# Nanobody changes at the FrzE interface

The target is the gliding motility regulatory protein FrzE from *Myxococcus xanthus*.

Target sequence: DISNEVREQLDRVESDLHMLRDDAFRFVRRNDDGINTLHGNLAKMADHVAEARLVPLSTVFDAFPRAVREMSRTQGKEVDLVIENADIGVDRSMLGDVRDALVHLLRNSVDHGVESPDTRQQLGKPLNGRIRIRVRVDGDMLHIEVEDDGRGIDPERLRQAAISKRLINAVQAAALSEREAIELIFRPGFSTRDQVSELSGRGVGMDVVKRKVETLGGSVGVSSRIGRGSTITLRLPQSL

Starting nanobody, numbered sequentially like the target: QVQLVESGGGMVQPGGSLRLSCAASGFTFRDFYMSWVRRAPGKGPEWVSQINSEGSSTYYADSVKGRFTISRDNAKNTLYLQMNSLKPEDTALYYCAAEPNFWGYHDFEYWGQGTQVTVSS

Predicted starting complex, target first:
Amino acid sequence: DISNEVREQLDRVESDLHMLRDDAFRFVRRNDDGINTLHGNLAKMADHVAEARLVPLSTVFDAFPRAVREMSRTQGKEVDLVIENADIGVDRSMLGDVRDALVHLLRNSVDHGVESPDTRQQLGKPLNGRIRIRVRVDGDMLHIEVEDDGRGIDPERLRQAAISKRLINAVQAAALSEREAIELIFRPGFSTRDQVSELSGRGVGMDVVKRKVETLGGSVGVSSRIGRGSTITLRLPQSL
Amino acid sequence: QVQLVESGGGMVQPGGSLRLSCAASGFTFRDFYMSWVRRAPGKGPEWVSQINSEGSSTYYADSVKGRFTISRDNAKNTLYLQMNSLKPEDTALYYCAAEPNFWGYHDFEYWGQGTQVTVSS
């Protein structure tokens, strides 16, 4: 009959073919694993580079307690500053603009937000006013909240001021919600600077702060309750 | 009608004293920061002093610090400037000006007509 040798050779060839197939599959799978590992490592490296560009906000915030103390002394007020999460980082290129915007917010809170100690006593508030800066990250957006426990923002006074400046008419003013009325502080033309000599009136309208933040790709929000205080929220991309 | 009316100016010798007053009407005086601003002959306006809404805090230009005292009486809607040790350089038209005490709003909304102070021998 057909010899056992022929049958044995066919079995050997079949075994060799199975081994080659298995080797080819292992080679393909090993390459796929290597590519996935490389992709994972490259993603980790990109994350590390992005983090290396970030600088802690404490680099500019550390001067704020002294600055608030000096502003408060000048205004005859007692104000405590609390800063939370200043170790969170932001792109180095944004630090100057963030510092400048926050200084304006702090000055507004000291000058016009926090009441004098005598007034706070009459209102049943702690004699020392409080300003709190809180930082958090939500996705790729940085949120900086500046909150004071002062007099708050009166939406009716803002409606009246906007009418007198002819930015809106009385019908438009009446149609604004309280929230929309408070947001008038950001409206161009709402705050104007006087041309008084170098020692006075360094007030900066909130429209300037808003423009600066928007130039960075961010936004500004406000919330307030009369007698309870105000919160300004800056939303900024963490990196450019 | 909003009005700010200054008074108490006049002629005085160097080293003398004057007390300026500014009577306010037509707005809620206690809600405003009040300032004195002066204009010397041939010069632009110069801020002199400011007092906060409650009267608890006062600020002065360096040129008048220690010599001038700003005060207010919110019950009488009146702003004051006590000027002591007057110098010829203090000769000017003195205005009172009102800035609303609003978070995020900075403007001198109301101005008086001014009262003249002349310091000469």
């Amino acid at each position: 009959d057909i010899s056992n040798e022929v049958r044995e050779q066919l079995d050997r060839v079949e075994s060799d073919l199975h081994m080659l197939r298995d080797d080819a599959f292992r080679f393909v799978r090993r390459n796929d694993d290597g590519i996935n590992t490389l992709h994972g490592n490259l993603a980790k490296m990109a994350d590390h580079v992005a983090e290396a560009r970030l600088v802690p906000l404490s680099t500019v915030f550390d001067a704020f307690p002294r600055a608030v103390r000096e502003m408060s002394r000048t205004q005859g007020k007692e104000v405590d500053l609390v800063i939370e999460n200043a170790d969170i980082g932001v792109d180095r290129s944004m630090l100057g603009d963030v510092r400048d915007a926050l200084v304006h917010l702090l000055r507004n809170s000291v000058d016009h937000g926090v009441e004098s100690p005598d007034t706070r006593q009459q209102l049943g508030k702690p004699l020392n006013g409080r300003i709190r800066i809180r930082v958090r990250v939500d996705g790729d957006m940085l949120h900086i909240e500046v909150e004071d426990d002062g007099r708050g923002i009166d939406p009716e006074r803002l409606r009246q001021a906007a009418i007198s400046k002819r930015l809106i008419n009385a019908v438009q003013a009446a149609a604004l919600s309280e929230r929309e009325a408070i947001e008038l502080i950001f409206r161009p033309g709402f705050s104007t600077r006087d041309q008084v000599s170098e020692l006075s009136g360094r007030g900066v309208g909130m429209d300037v702060v808003k423009r600066k933040v928007e130039t960075l790709g961010g936004s500004v929000g406000v919330s307030s309750r009369i007698g309870r205080g105000s919160t300004i929220t800056l939303r900024l991309p963490q990196s450019l | 009608q909003v009005q700010l009316v200054e008074s108490g100016g006049g002629m005085v010798q160097p080293g003398g004293s004057l007390r300026l007053s500014c009577a306010a009407s037509g707005f809620t005086f206690r809600d405003f920061y009040m300032s004195w601003v002066r204009r010397a002959p041939g010069k632009g306006p110069e801020w002199v002093s400011q007092i906060n809404s409650e009267g608890s805090s006062t600020y002065y230009a360096d040129s008048v610090k220690g010599r001038f005292t700003i005060s207010r009486d919110n019950a009488k809607n009146t702003l004051y400037l006590q000027m002591n040790s007057l110098k010829p350089e203090d000769t000017a038209l003195y205005y009172c000006a009102a800035e609303p005490n609003f978070w995020g709003y900075h403007d001198f909304e109301y101005w008086g007509q001014g009262t003249q102070v002349t310091v000469s021998s």

All structures here, and all gains, losses and ties in binding, are computed rather than measured.

## Candidate 1: S57H+F108R

Problem: Binder S57, in CDR2, hydrogen-bonds to the backbone of target Q75 and G76. Binder F108, in CDR3, rests against target V196. Does the S57H+F108R variant lose predicted affinity?

Solution: No, predicted affinity is preserved, and the starting design remains the running best. H57 adds hydrogen bonds to the backbone of target R73 and T74, and R108 forms a salt bridge with target D194. Hydrogen bonds lost at binder W103 and G104 may offset these gains.

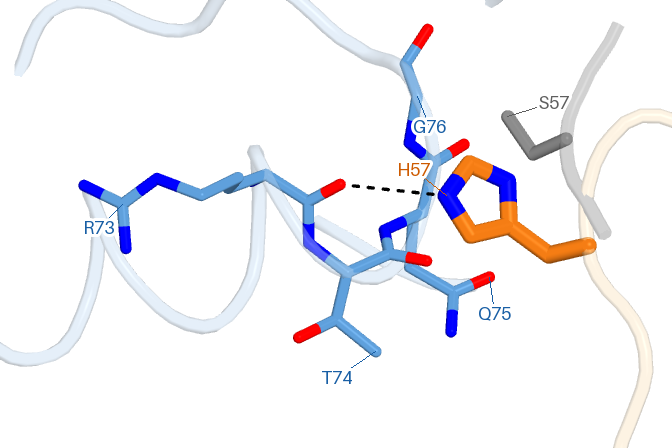
S57H beside target R73 through G76, with the old side chain gray, the new one orange and target residues blue. Here and below, any dashes link polar atoms that lie close in one sampled model; the text counts only contacts that most of the models share.

## Candidate 2: D107E+F108W

Problem: Binder D107 pairs with target K165 and hydrogen-bonds to T192, but sits near the target's like-charged D194. Binder F108 touches target V196. Which direction does predicted binding move with D107E+F108W?

Solution: Upward, and both changes enter the running best. E107 keeps its partners, reaches the backbone of target T192 and avoids D194, while W108 covers target R193 and V196. Reduced repulsion, broader packing or both could be responsible.

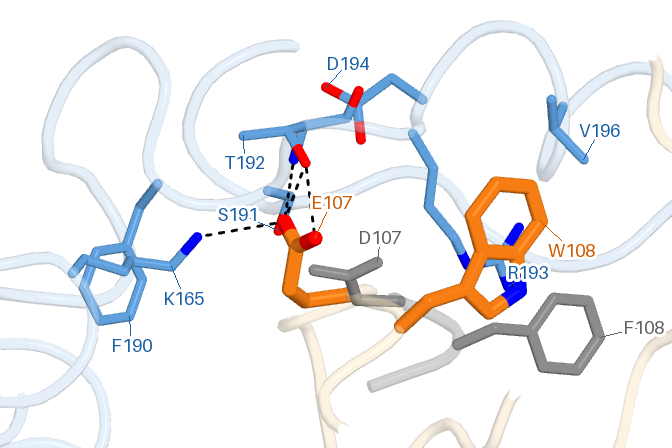
D107E+F108W near target K165, T192, R193, D194 and V196.

## Candidate 3: G104N+E107D

Problem: In CDR3, the G104 backbone hydrogen-bonds to target N108 and M206, while E107 engages target K165 and T192. Is G104N+E107D predicted to bind more tightly than the running best?

Solution: No; predicted binding is far weaker, and neither change is kept. No reliable pose emerges. Crowding at 104 and shorter reach at 107 are both plausible causes.

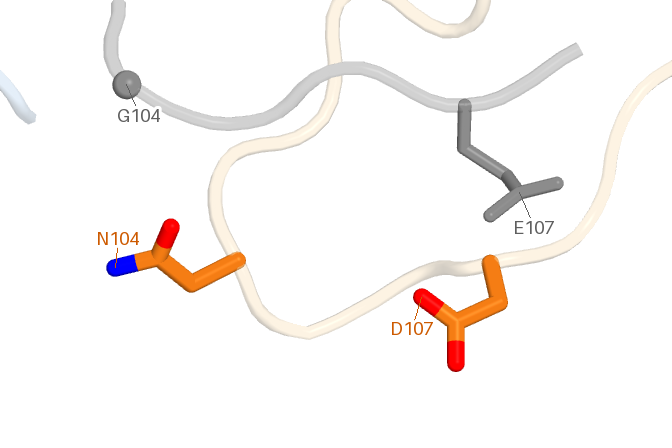
G104N+E107D, with the old binder overlaid on the new pose.

## Candidate 4: E109K

Problem: Binder E109, in CDR3, only grazes target A161. Does E109K represent an improvement in binding?

Solution: No, a large predicted regression, so E109 stays. The pose is uncertain, and the slight original contact explains little. Lysine might be repelled by nearby target R157.

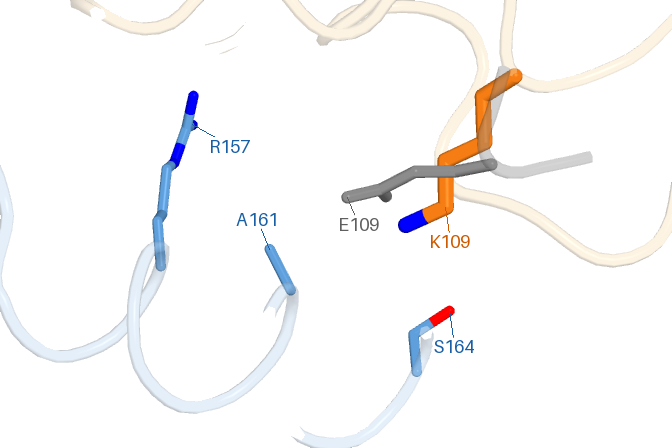
E109K with target R157, A161 and S164.

## Candidate 5: F32D

Problem: Binder F32, in CDR1, brushes target R157. Does the F32D variant lose affinity?

Solution: Yes, predicted affinity is lost, and the change is dropped. The binder cannot be placed reliably. Despite its complementary charge, aspartate may be too short to replace the ring.

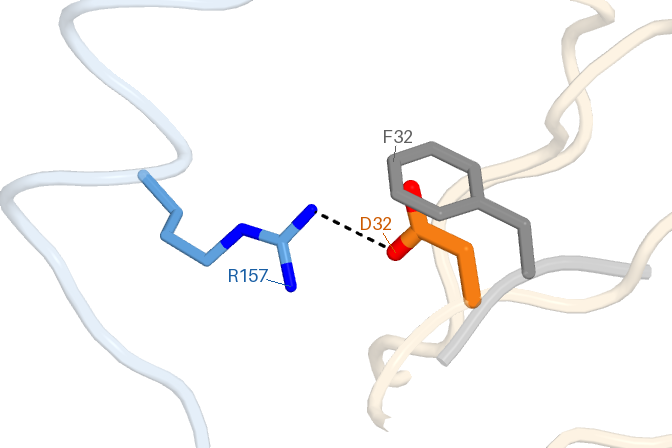
F32D beside target R157.

## Candidate 6: E107D+E109D

Problem: Binder E107 holds target K165 and T192, while binder E109 lightly touches target A161. Which direction does binding move with E107D+E109D?

Solution: Downward, by prediction, so both glutamates stay. The new contacts are uncertain. Charge is conserved, suggesting that length matters at one or both positions.

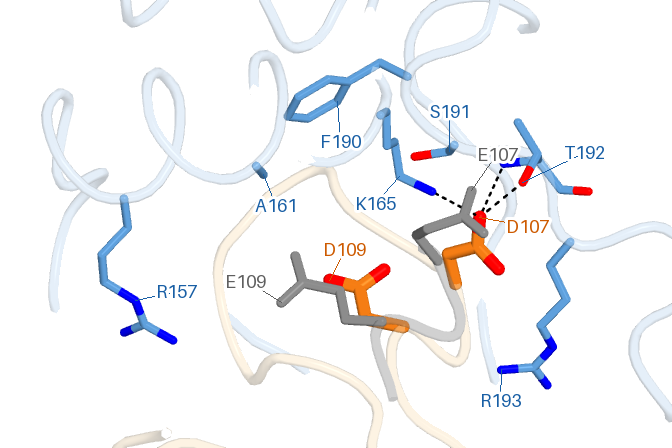
E107D+E109D near target R157, A161, K165 and T192.

## Candidate 7: F32Y

Problem: F32Y adds a hydroxyl to the binder ring that skims target R157. Does this variant bind more tightly than the running best?

Solution: Yes, it is predicted to bind far more tightly and becomes the running best. Y32 hydrogen-bonds to target R157, and binder S56 and H106 gain hydrogen bonds to the target backbone. The ring probably carries a polar group to a spot that aspartate cannot reach.

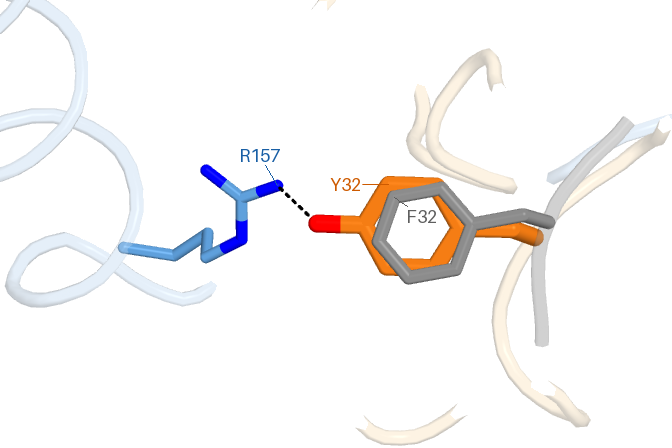
F32Y beside target R157.

## Candidate 8: N101E

Problem: Binder N101, in CDR3, hydrogen-bonds to target H112. Does N101E improve binding?

Solution: No, a predicted regression, and it is not kept. E101 forms salt bridges with target K77 and R151 but loses the hydrogen bond to H112. That loss, or the extra length, may outweigh the attraction.

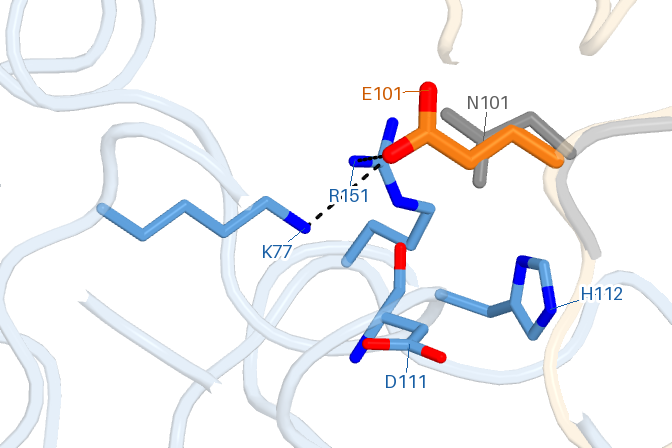
N101E among target K77, D111, H112 and R151.

## Candidate 9: N101L

Problem: N101L replaces the same binder amide, the partner of target H112, with a nonpolar side chain. Does this variant lose affinity?

Solution: Yes, predicted affinity falls sharply, and the running best stands. There is no dependable pose, but leucine's side chain cannot hydrogen-bond and probably suits these polar surroundings poorly.

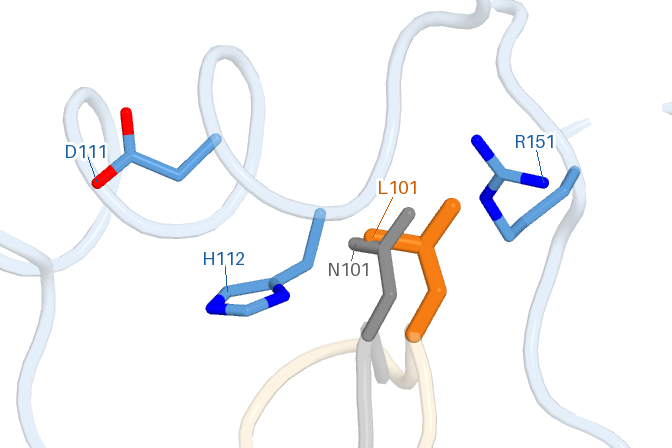
N101L among target D111, H112 and R151.

## Candidate 10: Q50E+N101D

Problem: Binder Q50, in CDR2, hydrogen-bonds to target R202, as binder N101 does to target H112. Which direction does predicted binding move with Q50E+N101D?

Solution: Slightly upward, and both changes join the running best. E50 forms salt bridges with target R193 and R202. D101 pairs with target R151 and, unlike glutamate, keeps the H112 hydrogen bond. Adding charge without length may help, though neither change can be credited alone.

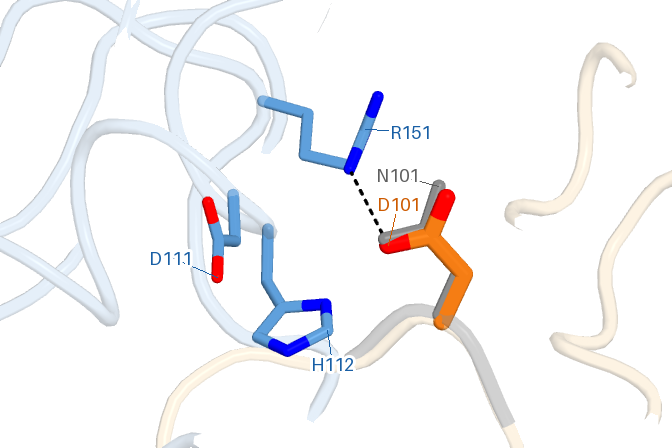
N101D among target D111, H112 and R151.

## Candidate 11: Y105S+H106L

Problem: In CDR3, Y105 lies against target L158, A161 and F190. Binder H106 hydrogen-bonds to target N108, touches H112 and V204, and uses its backbone to hold target S191 and R193. Does Y105S+H106L bind more tightly than the running best?

Solution: No; computed binding is much weaker, and both changes are discarded. Without a trustworthy pose, lost aromatic packing and lost hydrogen bonding both remain possible explanations.

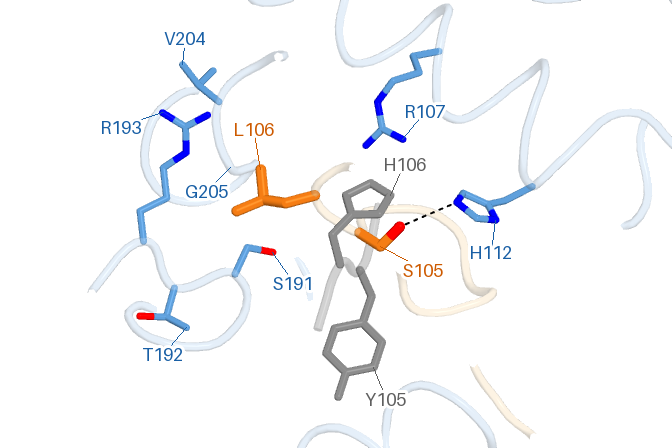
Y105S+H106L with target H112, S191, R193 and V204.

## Candidate 12: Y32S+E50Q

Problem: Binder Y32 hydrogen-bonds to target R157, and binder E50 pairs with target R193 and R202. Does Y32S+E50Q represent an improvement?

Solution: No, a large predicted regression with no clear pose, so Y32 and E50 stay. Serine probably falls short of R157, while glutamine gives up the charge. Earlier designs tolerate Q50, which casts suspicion on Y32S without isolating it.

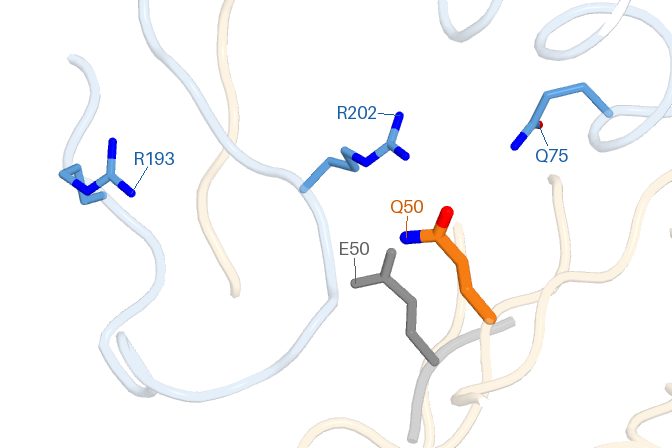
E50Q near target Q75, R193 and R202.

## Candidate 13: G104N

Problem: Binder G104 hydrogen-bonds through its backbone to target N108. Does G104N alone cost affinity?

Solution: Yes, much predicted affinity is lost, and glycine stays. The new contacts are unresolved. The loop may lack room for a side chain or need glycine's unusual backbone angles. This change could also account for candidate 3.

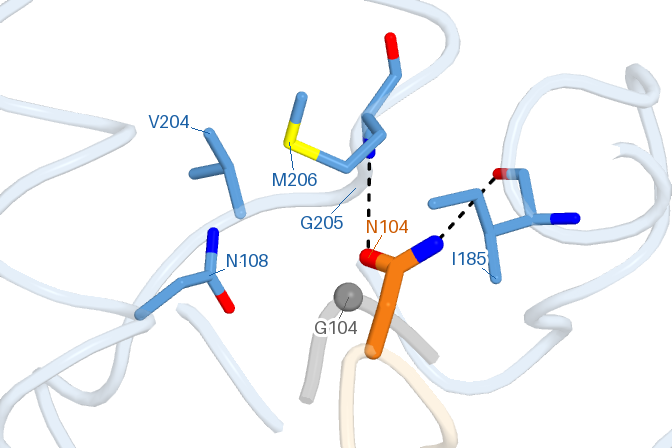
G104N near target N108, I185, V204 and M206.

## Candidate 14: H106E

Problem: Binder H106 contacts target N108, H112 and V204, while its backbone bonds to target S191 and R193. Which direction does binding move with H106E?

Solution: Nowhere; predicted binding stays about flat, and the running best keeps H106. E106 loses histidine's side-chain contacts but retains the backbone bonds and adds another to target T192. The backbone may matter most here, hinting that Y105S contributes to the loss in candidate 11.

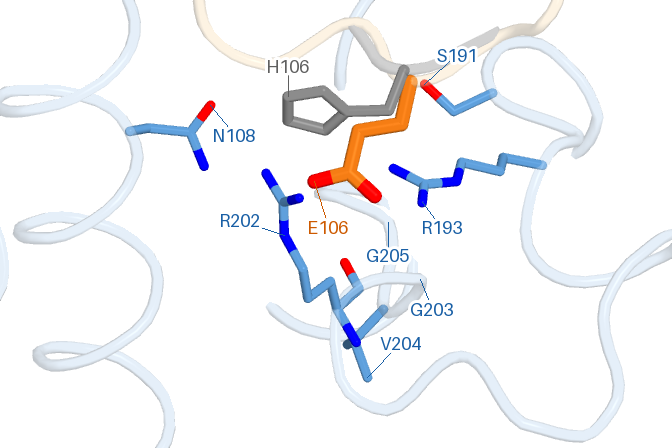
H106E near target N108, S191, R193 and V204.

## What this target wants from a binder

The overall best carries F32Y+Q50E+N101D+D107E+F108W. It has a confidently modelled interface and is predicted to bind far better than the start.

Final sequence: QVQLVESGGGMVQPGGSLRLSCAASGFTFRDYYMSWVRRAPGKGPEWVSEINSEGSSTYYADSVKGRFTISRDNAKNTLYLQMNSLKPEDTALYYCAAEPDFWGYHEWEYWGQGTQVTVSS

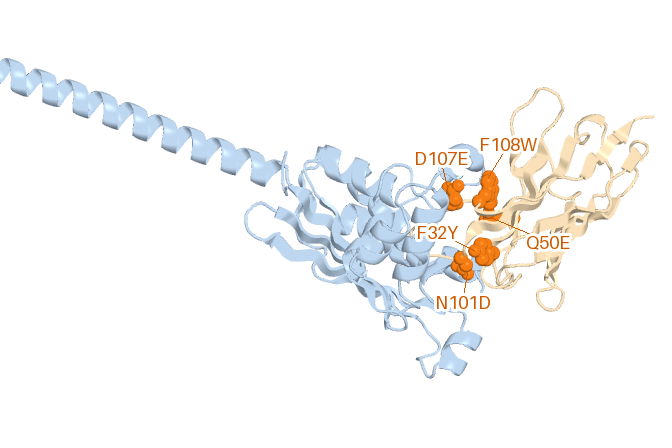
The final complex, with the target pale blue, the binder pale orange and side chains that differ from the start as orange spheres.

CDR3 carries much of the modelled interface. Binder W103, never varied, nestles among target L105, I153, I185, M206 and I232, with binder F102 and Y105 packing nearby. Polar CDR2 residues hold target T74 and Q75.

On the binder, the predictions most clearly favor tyrosine at 32, glycine at 104 and glutamate at 109, which pairs with target R157 in the final model. Evidence from paired changes also favors glutamate at 50 and 107, aspartate at 101, tyrosine at 105 and tryptophan at 108. Positions 57 and 106 appear more tolerant.

The predictions disfavor short side chains at 32, longer or nonpolar ones at 101, added bulk at 104, a positive charge at 109, and shortening 107 and 109 together. Acidic residues appear to suit this target's basic patches only when their length also fits.